Interviewer: The target is a Peptidase M15C domain-containing protein from Flavobacteriaceae.

Target sequence: MITSITCTNKFGKPDIEFERQYMVVWKVSDAIRAKIPVLPQKIYCHKLMVEPLTKAFKNSIERGLIAEFITWDGCFCIRRKRAQNTLSIHSWGLAIDINAKDNAFGTKPTMSAELVKCFTDVGFEWGGKWSKPDGMHFQLAKI

Starting binder sequence: MSEKVKEALEILKEGRNFEKVVNIMDEFSEEEALEFLREVKKQGVDYDAVYNFAHQIRAAATKKILEITKKFFKENGFADLYEEILEER

This is the structural model for those sequences.
Amino acid sequence: MITSITCTNKFGKPDIEFERQYMVVWKVSDAIRAKIPVLPQKIYCHKLMVEPLTKAFKNSIERGLIAEFITWDGCFCIRRKRAQNTLSIHSWGLAIDINAKDNAFGTKPTMSAELVKCFTDVGFEWGGKWSKPDGMHFQLAKI
Amino acid sequence: MSEKVKEALEILKEGRNFEKVVNIMDEFSEEEALEFLREVKKQGVDYDAVYNFAHQIRAAATKKILEITKKFFKENGFADLYEEILEER
């Protein structure tokens, strides 16, 4: 599991210099977006995310699961946890959210095991298994 | 308020899908971009949302939208975010 400590040790704080060095504006291919139209045209993400996300999206297409991919809910977001001085993994562009409306933080996840496996097979960890579930959330399992 | 401006504003206020906010804004006329930015200020959109919006604009917006946003932030109460995020260093 990666944490804000893991990300800070490897990449530093997620400031402008971090963004210049590690973040990319990834243009999602037309072939993928034709199949999953909720995906944005561009994703601002850590460069390490491009290959695993491509594979996860292709898994979703190949396994016949695109109808379950309801919303894209973001990647890069500098976020502080309330009452703590720790940042979410989204602050390094190493996490994404999907299907947020039906998978709100702290509620029982509704995302199918098959869609989750599209991501976990290619190096993501799913927040829906956590003791306080975050069913929308996927992050890289290691960096 | 145009429908595109309303849509972008609601997405920004949710504070999640900043990629979509930028995608919509890249299709704005100058008038629509200014209308959107004035509403962001007028409604007092949450600071963390505006902060992250600024990062996404700097990274991914078209030159037109970036320059409109830079000027608006500098002159209209977001000078701190302009200086921290948008101003060339």
């Amino acid at each position: 599991m990666i944490t804000s400590i893991t990300c800070t040790n490897k990449f530093g704080k997620p400031d402008i210099e971090f963004e210049r060095q590690y973040m990319v504006v990834w243009k999602v291919s037309d072939a993928i977006r034709a199949k999953i139209p909720v995906l944005p045209q561009k994703i601002y993400c850590h460069k390490l995310m491009v290959e695993p996300l491509t594979k996860a999206f292709k898994n979703s297409i190949e396994r016949g699961l695109i109808a379950e991919f309801i919303t894209w809910d973001g990647c890069f977001c500098i976020r502080r946890k309330r009452a703590q001085n720790t940042l979410s993994i989204h602050s390094w562009g190493l996490a994404i959210d999907i299907n947020a409306k039906d998978n709100a933080f702290g509620t029982k996840p509704t995302m199918s095991a098959e869609l989750v496996k599209c991501f976990t097979d290619v190096g993501f960890e799913w927040g829906g298994k956590w003791s306080k579930p975050d069913g929308m959330h996927f992050q890289l399992a290691k960096i | 308020m145009s429908e595109k401006v309303k849509e972008a504003l609601e997405i920004l206020k949710e504070g999640r899908n900043f990629e979509k906010v930028v995608n919509i804004m890249d299709e704005f006329s100058e008038e629509e971009a200014l209308e959107f930015l004035r509403e962001v200020k007028k409604q007092g959109v949450d600071y963390d949302a505006v902060y992250n919006f600024a990062h996404q604009i700097r990274a991914a917006a078209t030159k037109k939208i970036l320059e409109i946003t830079k000027k608006f932030f500098k002159e209209n109460g977001f000078a701190d975010l302009y200086e921290e995020i948008l101003e060339e260093r």

All structures and binding outcomes here are computed predictions, not laboratory measurements.

What does A60V do, in a binder loop?

Designer: Computed binding goes down. Valine keeps alanine's contact with target Val25 and its backbone hydrogen bond to Lys42, and adds packing against Lys42 and Tyr44. However, binder Arg16 and Asn17 lose contacts, so the extra bulk may unsettle the fit elsewhere.

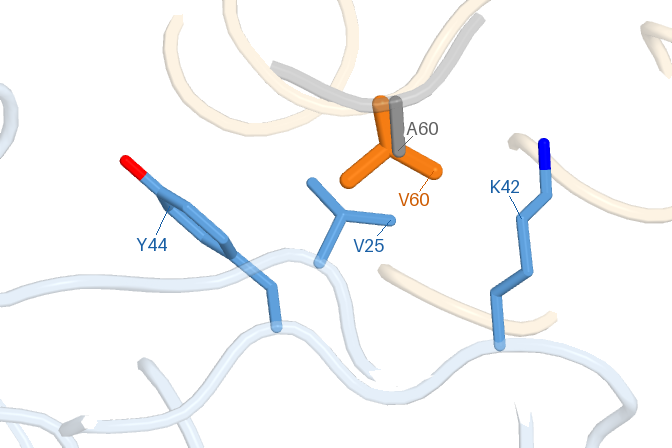
A60V beside target Val25, Lys42 and Tyr44, with the old side chain gray, the new one orange and target residues blue. Throughout, dashed lines are the polar contacts of just the one model drawn; the discussion ignores those that don't recur across predictions.

Interviewer: And E19I, in the binder's second helix?

Designer: It is expected to reduce affinity. Glutamate rests against target Pro40 and hydrogen-bonds to Trp72 and the Cys75 backbone. Isoleucine touches Pro40 and Lys42, but its hydrocarbon side chain cannot supply those bonds.

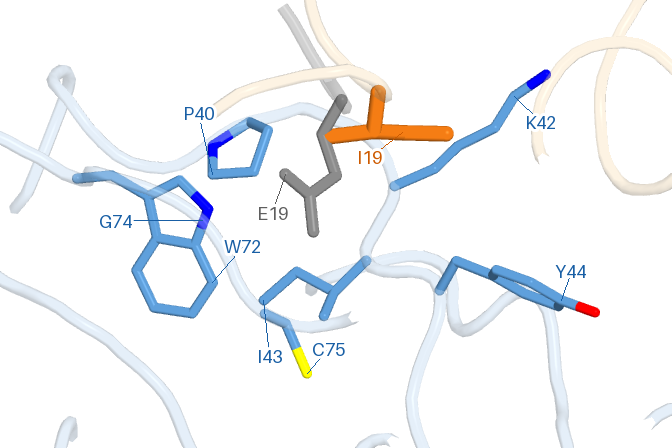
E19I with target Pro40, Lys42, Trp72 and Cys75.

Interviewer: What about E19A?

Designer: Computed binding drops sharply. Alanine retains only the contact with target Pro40. Together with isoleucine, this suggests the site needs a hydrogen-bond acceptor.

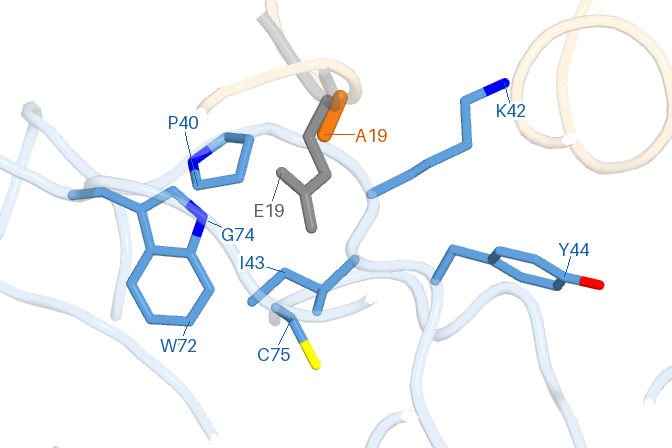
E19A with target Pro40, Trp72 and Cys75.

Interviewer: How does N17I fare, in the loop before that helix?

Designer: It is expected to reduce affinity greatly. Asparagine lies against target Trp72 and hydrogen-bonds to its backbone, whereas isoleucine just meets Asp73. Neighboring binder Arg16 also loses its packing, perhaps because the branched side chain disturbs the loop.

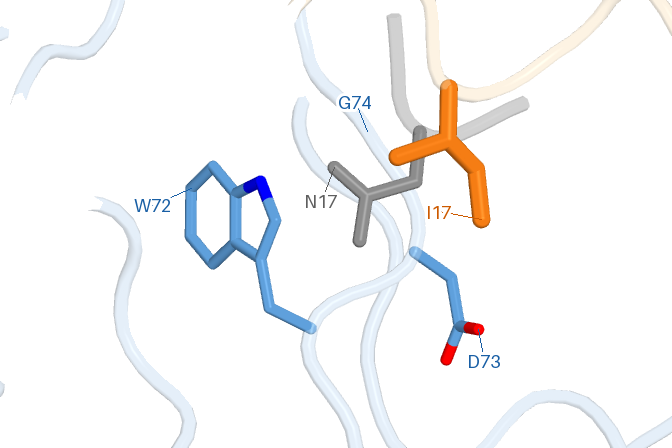
N17I near target Trp72 and Asp73.

Interviewer: And R16L, in the same loop?

Designer: Computed binding goes far down. Arginine lies along target Asp73, Ala100 and Met136, while leucine only grazes Asp73 and Gly74. Binder Glu19 also loses its hydrogen bond to target Trp72.

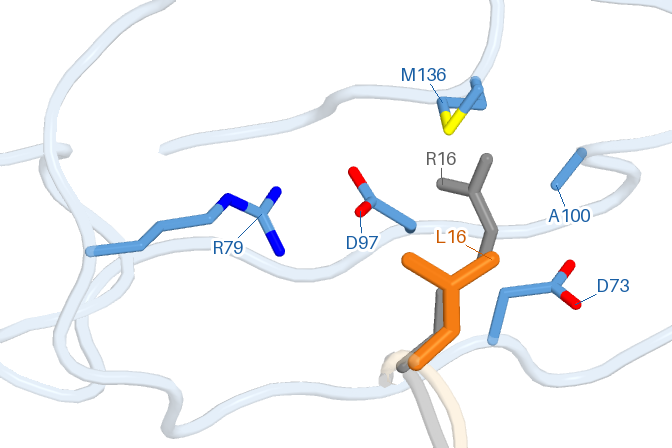
R16L with target Asp73, Ala100 and Met136.

Interviewer: What happens with N17S?

Designer: Computed binding is about the same, so the starting design remains the reference. Serine gives up asparagine's bond to the target Trp72 backbone and touches Asp73. New contacts may compensate: binder Glu19 and Lys20 settle against target Trp72, and Lys20 hydrogen-bonds to the target's Val38 backbone.

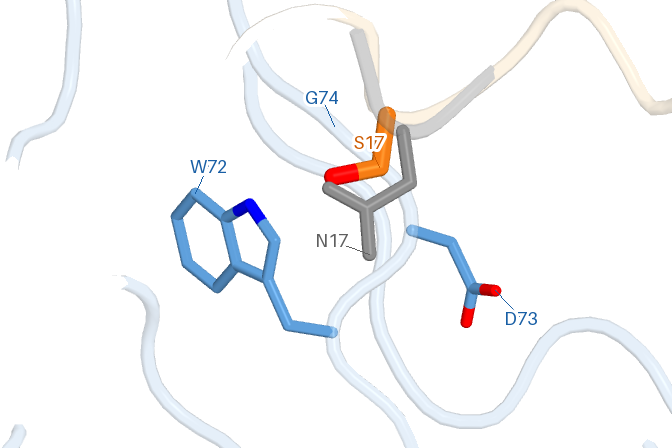
N17S beside target Trp72, Asp73 and Gly74.

Interviewer: And an aromatic ring there, N17Y?

Designer: That variant is expected to reduce affinity. Tyrosine contacts target Trp72 and Asp73 without the backbone hydrogen bond. Binder Arg16 and Glu19 lose some packing, which suggests the ring is hard to accommodate.

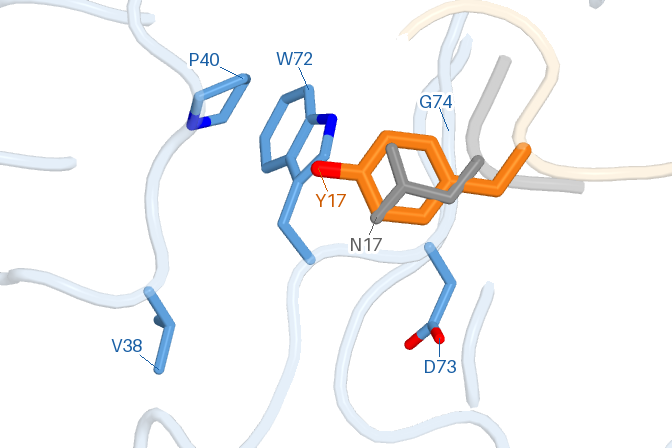
N17Y with target Pro40, Trp72 and Asp73.

Interviewer: What does a ring do next door, with R16F?

Designer: Computed binding falls steeply. Phenylalanine keeps the contact with target Asp73 but not Ala100 or Met136. As leucine also fares poorly, arginine's flexibility or positive charge may suit the acidic Asp73 better than a hydrophobic group does.

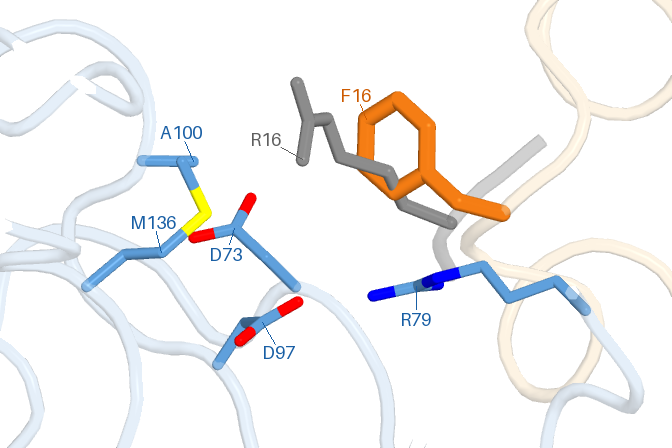
R16F near target Asp73, Ala100 and Met136.

Interviewer: How about N23L, in the second helix?

Designer: Computed binding goes down. Leucine keeps asparagine's contact with target Gln41 and adds Lys42, but the salt bridge from binder Asp26 to that lysine disappears, along with some loop packing. The added contact probably cannot repay those losses.

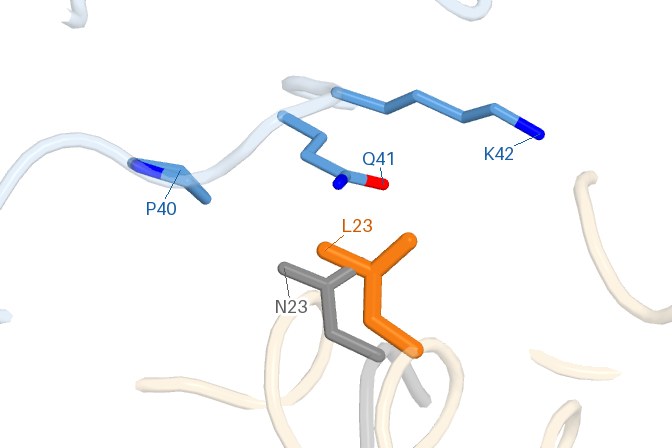
N23L beside target Gln41 and Lys42.

Interviewer: And R89P, at the binder's C-terminus?

Designer: Predicted affinity is essentially unchanged, and the change is not kept. Arginine only brushes target Arg20 and proline makes no lasting contact, so little seems to be at stake.

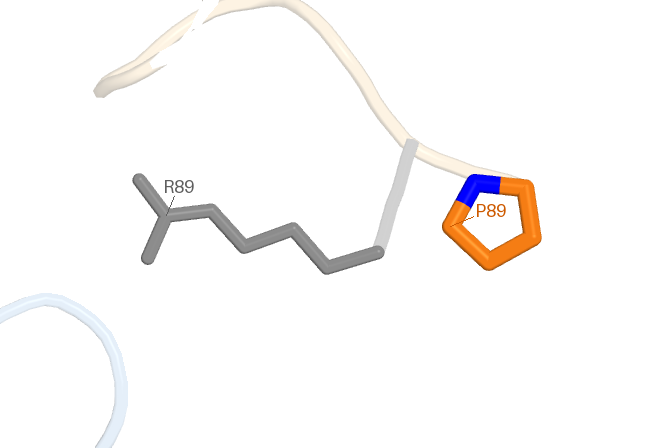
R89P, with the old binder laid onto the new pose and no target residue close enough to draw.

Interviewer: What about E88D, in the same tail?

Designer: Computed binding goes up, and this variant becomes the reference. Glutamate has no stable partner on the target, while the shorter aspartate forms a salt bridge with target Arg20. That plausibly outweighs a cost nearby, where binder Arg58 loses its salt bridge to the target's Glu19 and sits near the similarly charged Arg20.

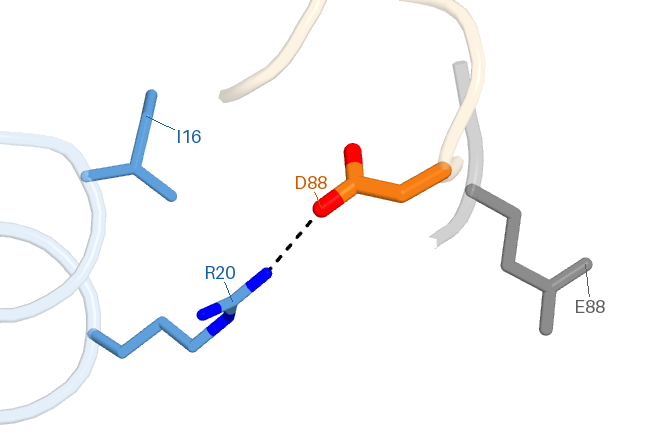
E88D with target Ile16 and Arg20.

Interviewer: From that reference, what does D88G do?

Designer: It is expected to reduce affinity. Glycine has no side chain to pair with target Arg20, which supports a role for the salt bridge, although binder Glu19 also loses its hydrogen bond to target Trp72. Asp88 stays in the binder.

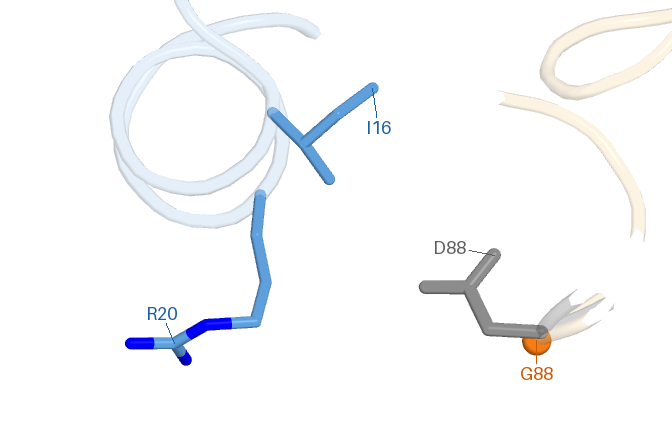
D88G near target Ile16 and Arg20.

Interviewer: And E27L, in the second helix?

Designer: Computed binding holds about level. Neither glutamate nor leucine engages the target steadily, so the charge here seems to matter little. The change is not carried forward.

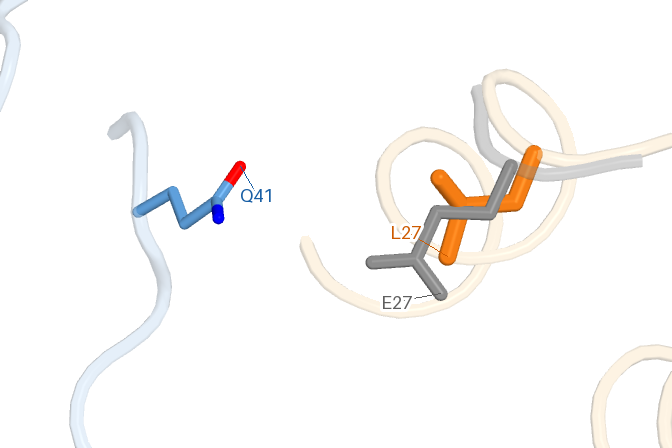
E27L with target Gln41.

Interviewer: Back in the loop, how does N17H fare?

Designer: Computed binding goes down a long way. Histidine trades the hydrogen bond to the target Trp72 backbone for one to Asp73, while binder Arg16 and Asn23 lose packing. Being polar is apparently not enough here.

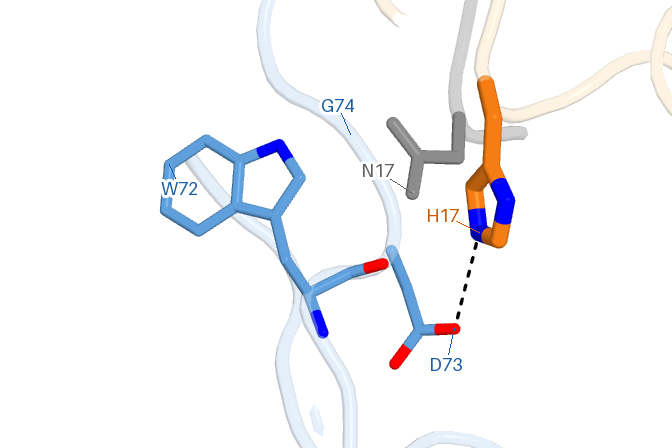
N17H beside target Trp72 and Asp73.

Interviewer: What about Y51H, in the binder's fourth helix?

Designer: Expected affinity hardly moves, and tyrosine stays. It packs against target Ile78, which the smaller histidine only skims. Gains elsewhere, including binder His55 against target Ile16, may offset that.

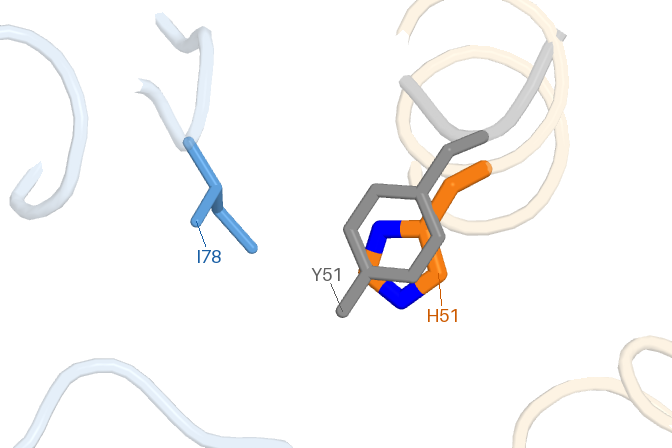
Y51H with target Ile78.

Interviewer: And N17Q, lengthening the loop's amide side chain?

Designer: It is expected to reduce affinity. Glutamine touches target Trp72 and Asp73 but misses asparagine's backbone hydrogen bond, and binder Glu19 loses its bond to target Cys75. Even an extra methylene seems too much for this spot.

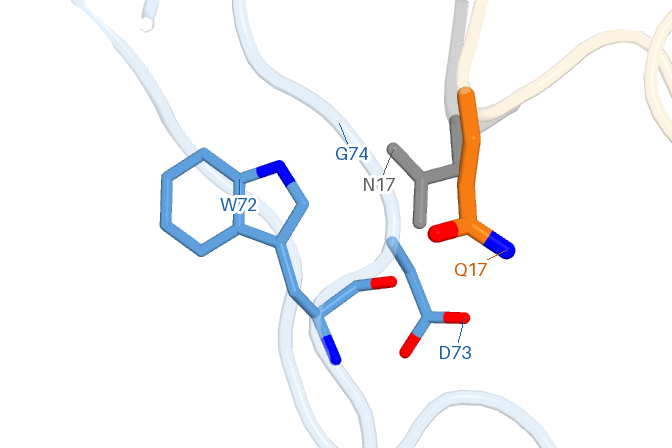
N17Q near target Trp72, Asp73 and Gly74.

Interviewer: What does A59L do, in the fourth helix?

Designer: Computed binding drops heavily. Alanine sits against target Tyr44; leucine reaches Val25 too, and the binder shifts on the target. New interactions form, including a salt bridge from binder Asp48 to target Arg80, but binder Arg16 loses packing and Asn17 its bond to target Trp72. The original pose probably lacks room for leucine.

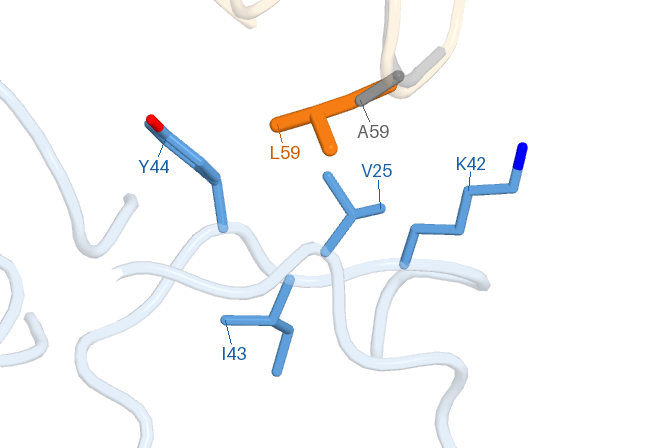
A59L beside target Val25 and Tyr44, with the old binder laid onto the new pose.

Interviewer: How does N17Y fare now that the binder carries Asp88?

Designer: Here it is expected to reduce affinity greatly. Tyrosine leaves target Trp72 for Asp73 and Ala100, while binder Glu19 and Asn23 lose their packing against target Pro40 and Gln41, respectively. Again, bulk appears to disrupt the surrounding contacts.

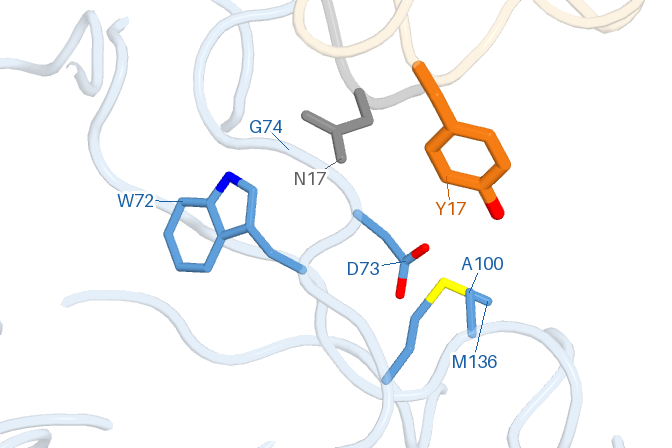
N17Y with target Trp72, Asp73 and Ala100.

Interviewer: And E19D, in the binder's second helix?

Designer: This change is expected to enhance affinity, and it joins the reference. Aspartate keeps the contact with target Pro40 and the hydrogen bond to Trp72, adds packing against Ile43, and bonds to the backbone of Tyr44 in place of Cys75. The shorter acid seems to fit better while still accepting hydrogen bonds. Binder Arg16 loses target Ala100 and Met136, so those contacts appear dispensable.

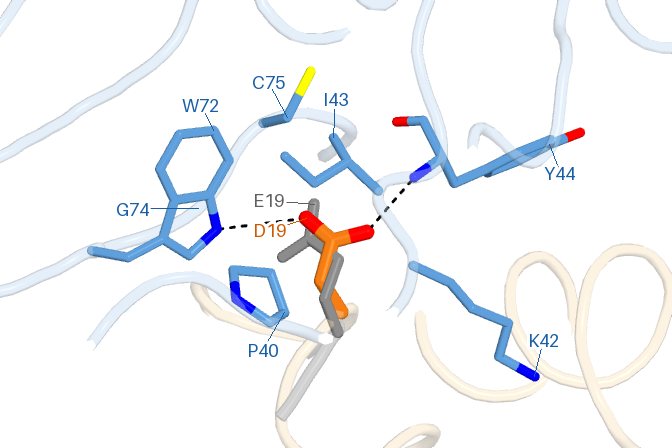
E19D with target Pro40, Ile43, Tyr44, Trp72 and Cys75.

Interviewer: Which design comes out best overall?

Designer: The one carrying E19D/E88D. Its computed binding is up from the start, and its interface is predicted with confidence.

Final sequence: MSEKVKEALEILKEGRNFDKVVNIMDEFSEEEALEFLREVKKQGVDYDAVYNFAHQIRAAATKKILEITKKFFKENGFADLYEEILEDR

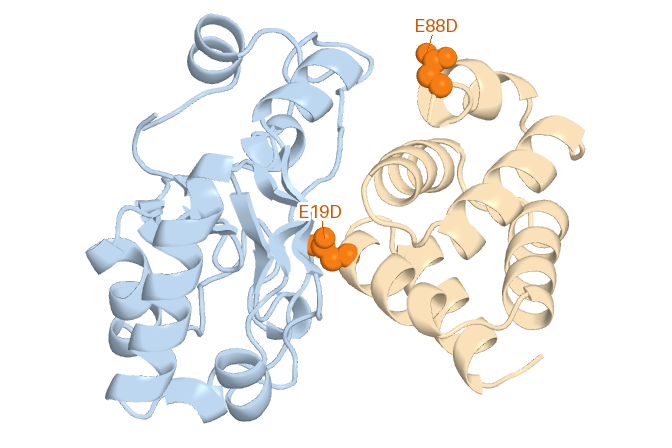
The whole final complex, with the target pale blue, the binder pale orange and the E19D/E88D side chains as orange spheres.

Interviewer: What does this target want from a binder?

Designer: The predictions favor a short acid at binder position 19, hydrogen-bonded to target Trp72 and the Tyr44 backbone. At 17 they favor a small polar residue: asparagine bonds to the target Trp72 backbone, and serine does about as well. Along the second helix, Phe18 meets target Cys77, Asn23 bonds to the target backbone at Gln41 and Lys42, and Asp26 pairs with that lysine.

The fourth helix sets binder Tyr51, Asn52 and His55 against the target strand around Ile78, and Gln56 against target Tyr44. Alanine is favored at binder positions 59 and 60. So are aspartate at 88 and arginine at 16, although neither holds a steady target contact in the final model, so contacts explain their value only partly.

The predictions argue against hydrophobic replacements at 16, 19 and 23, bulkier side chains at 17, 59 and 60, and glycine at 88. Extra local packing often comes with lost contacts elsewhere, so each change needs judging across the whole interface.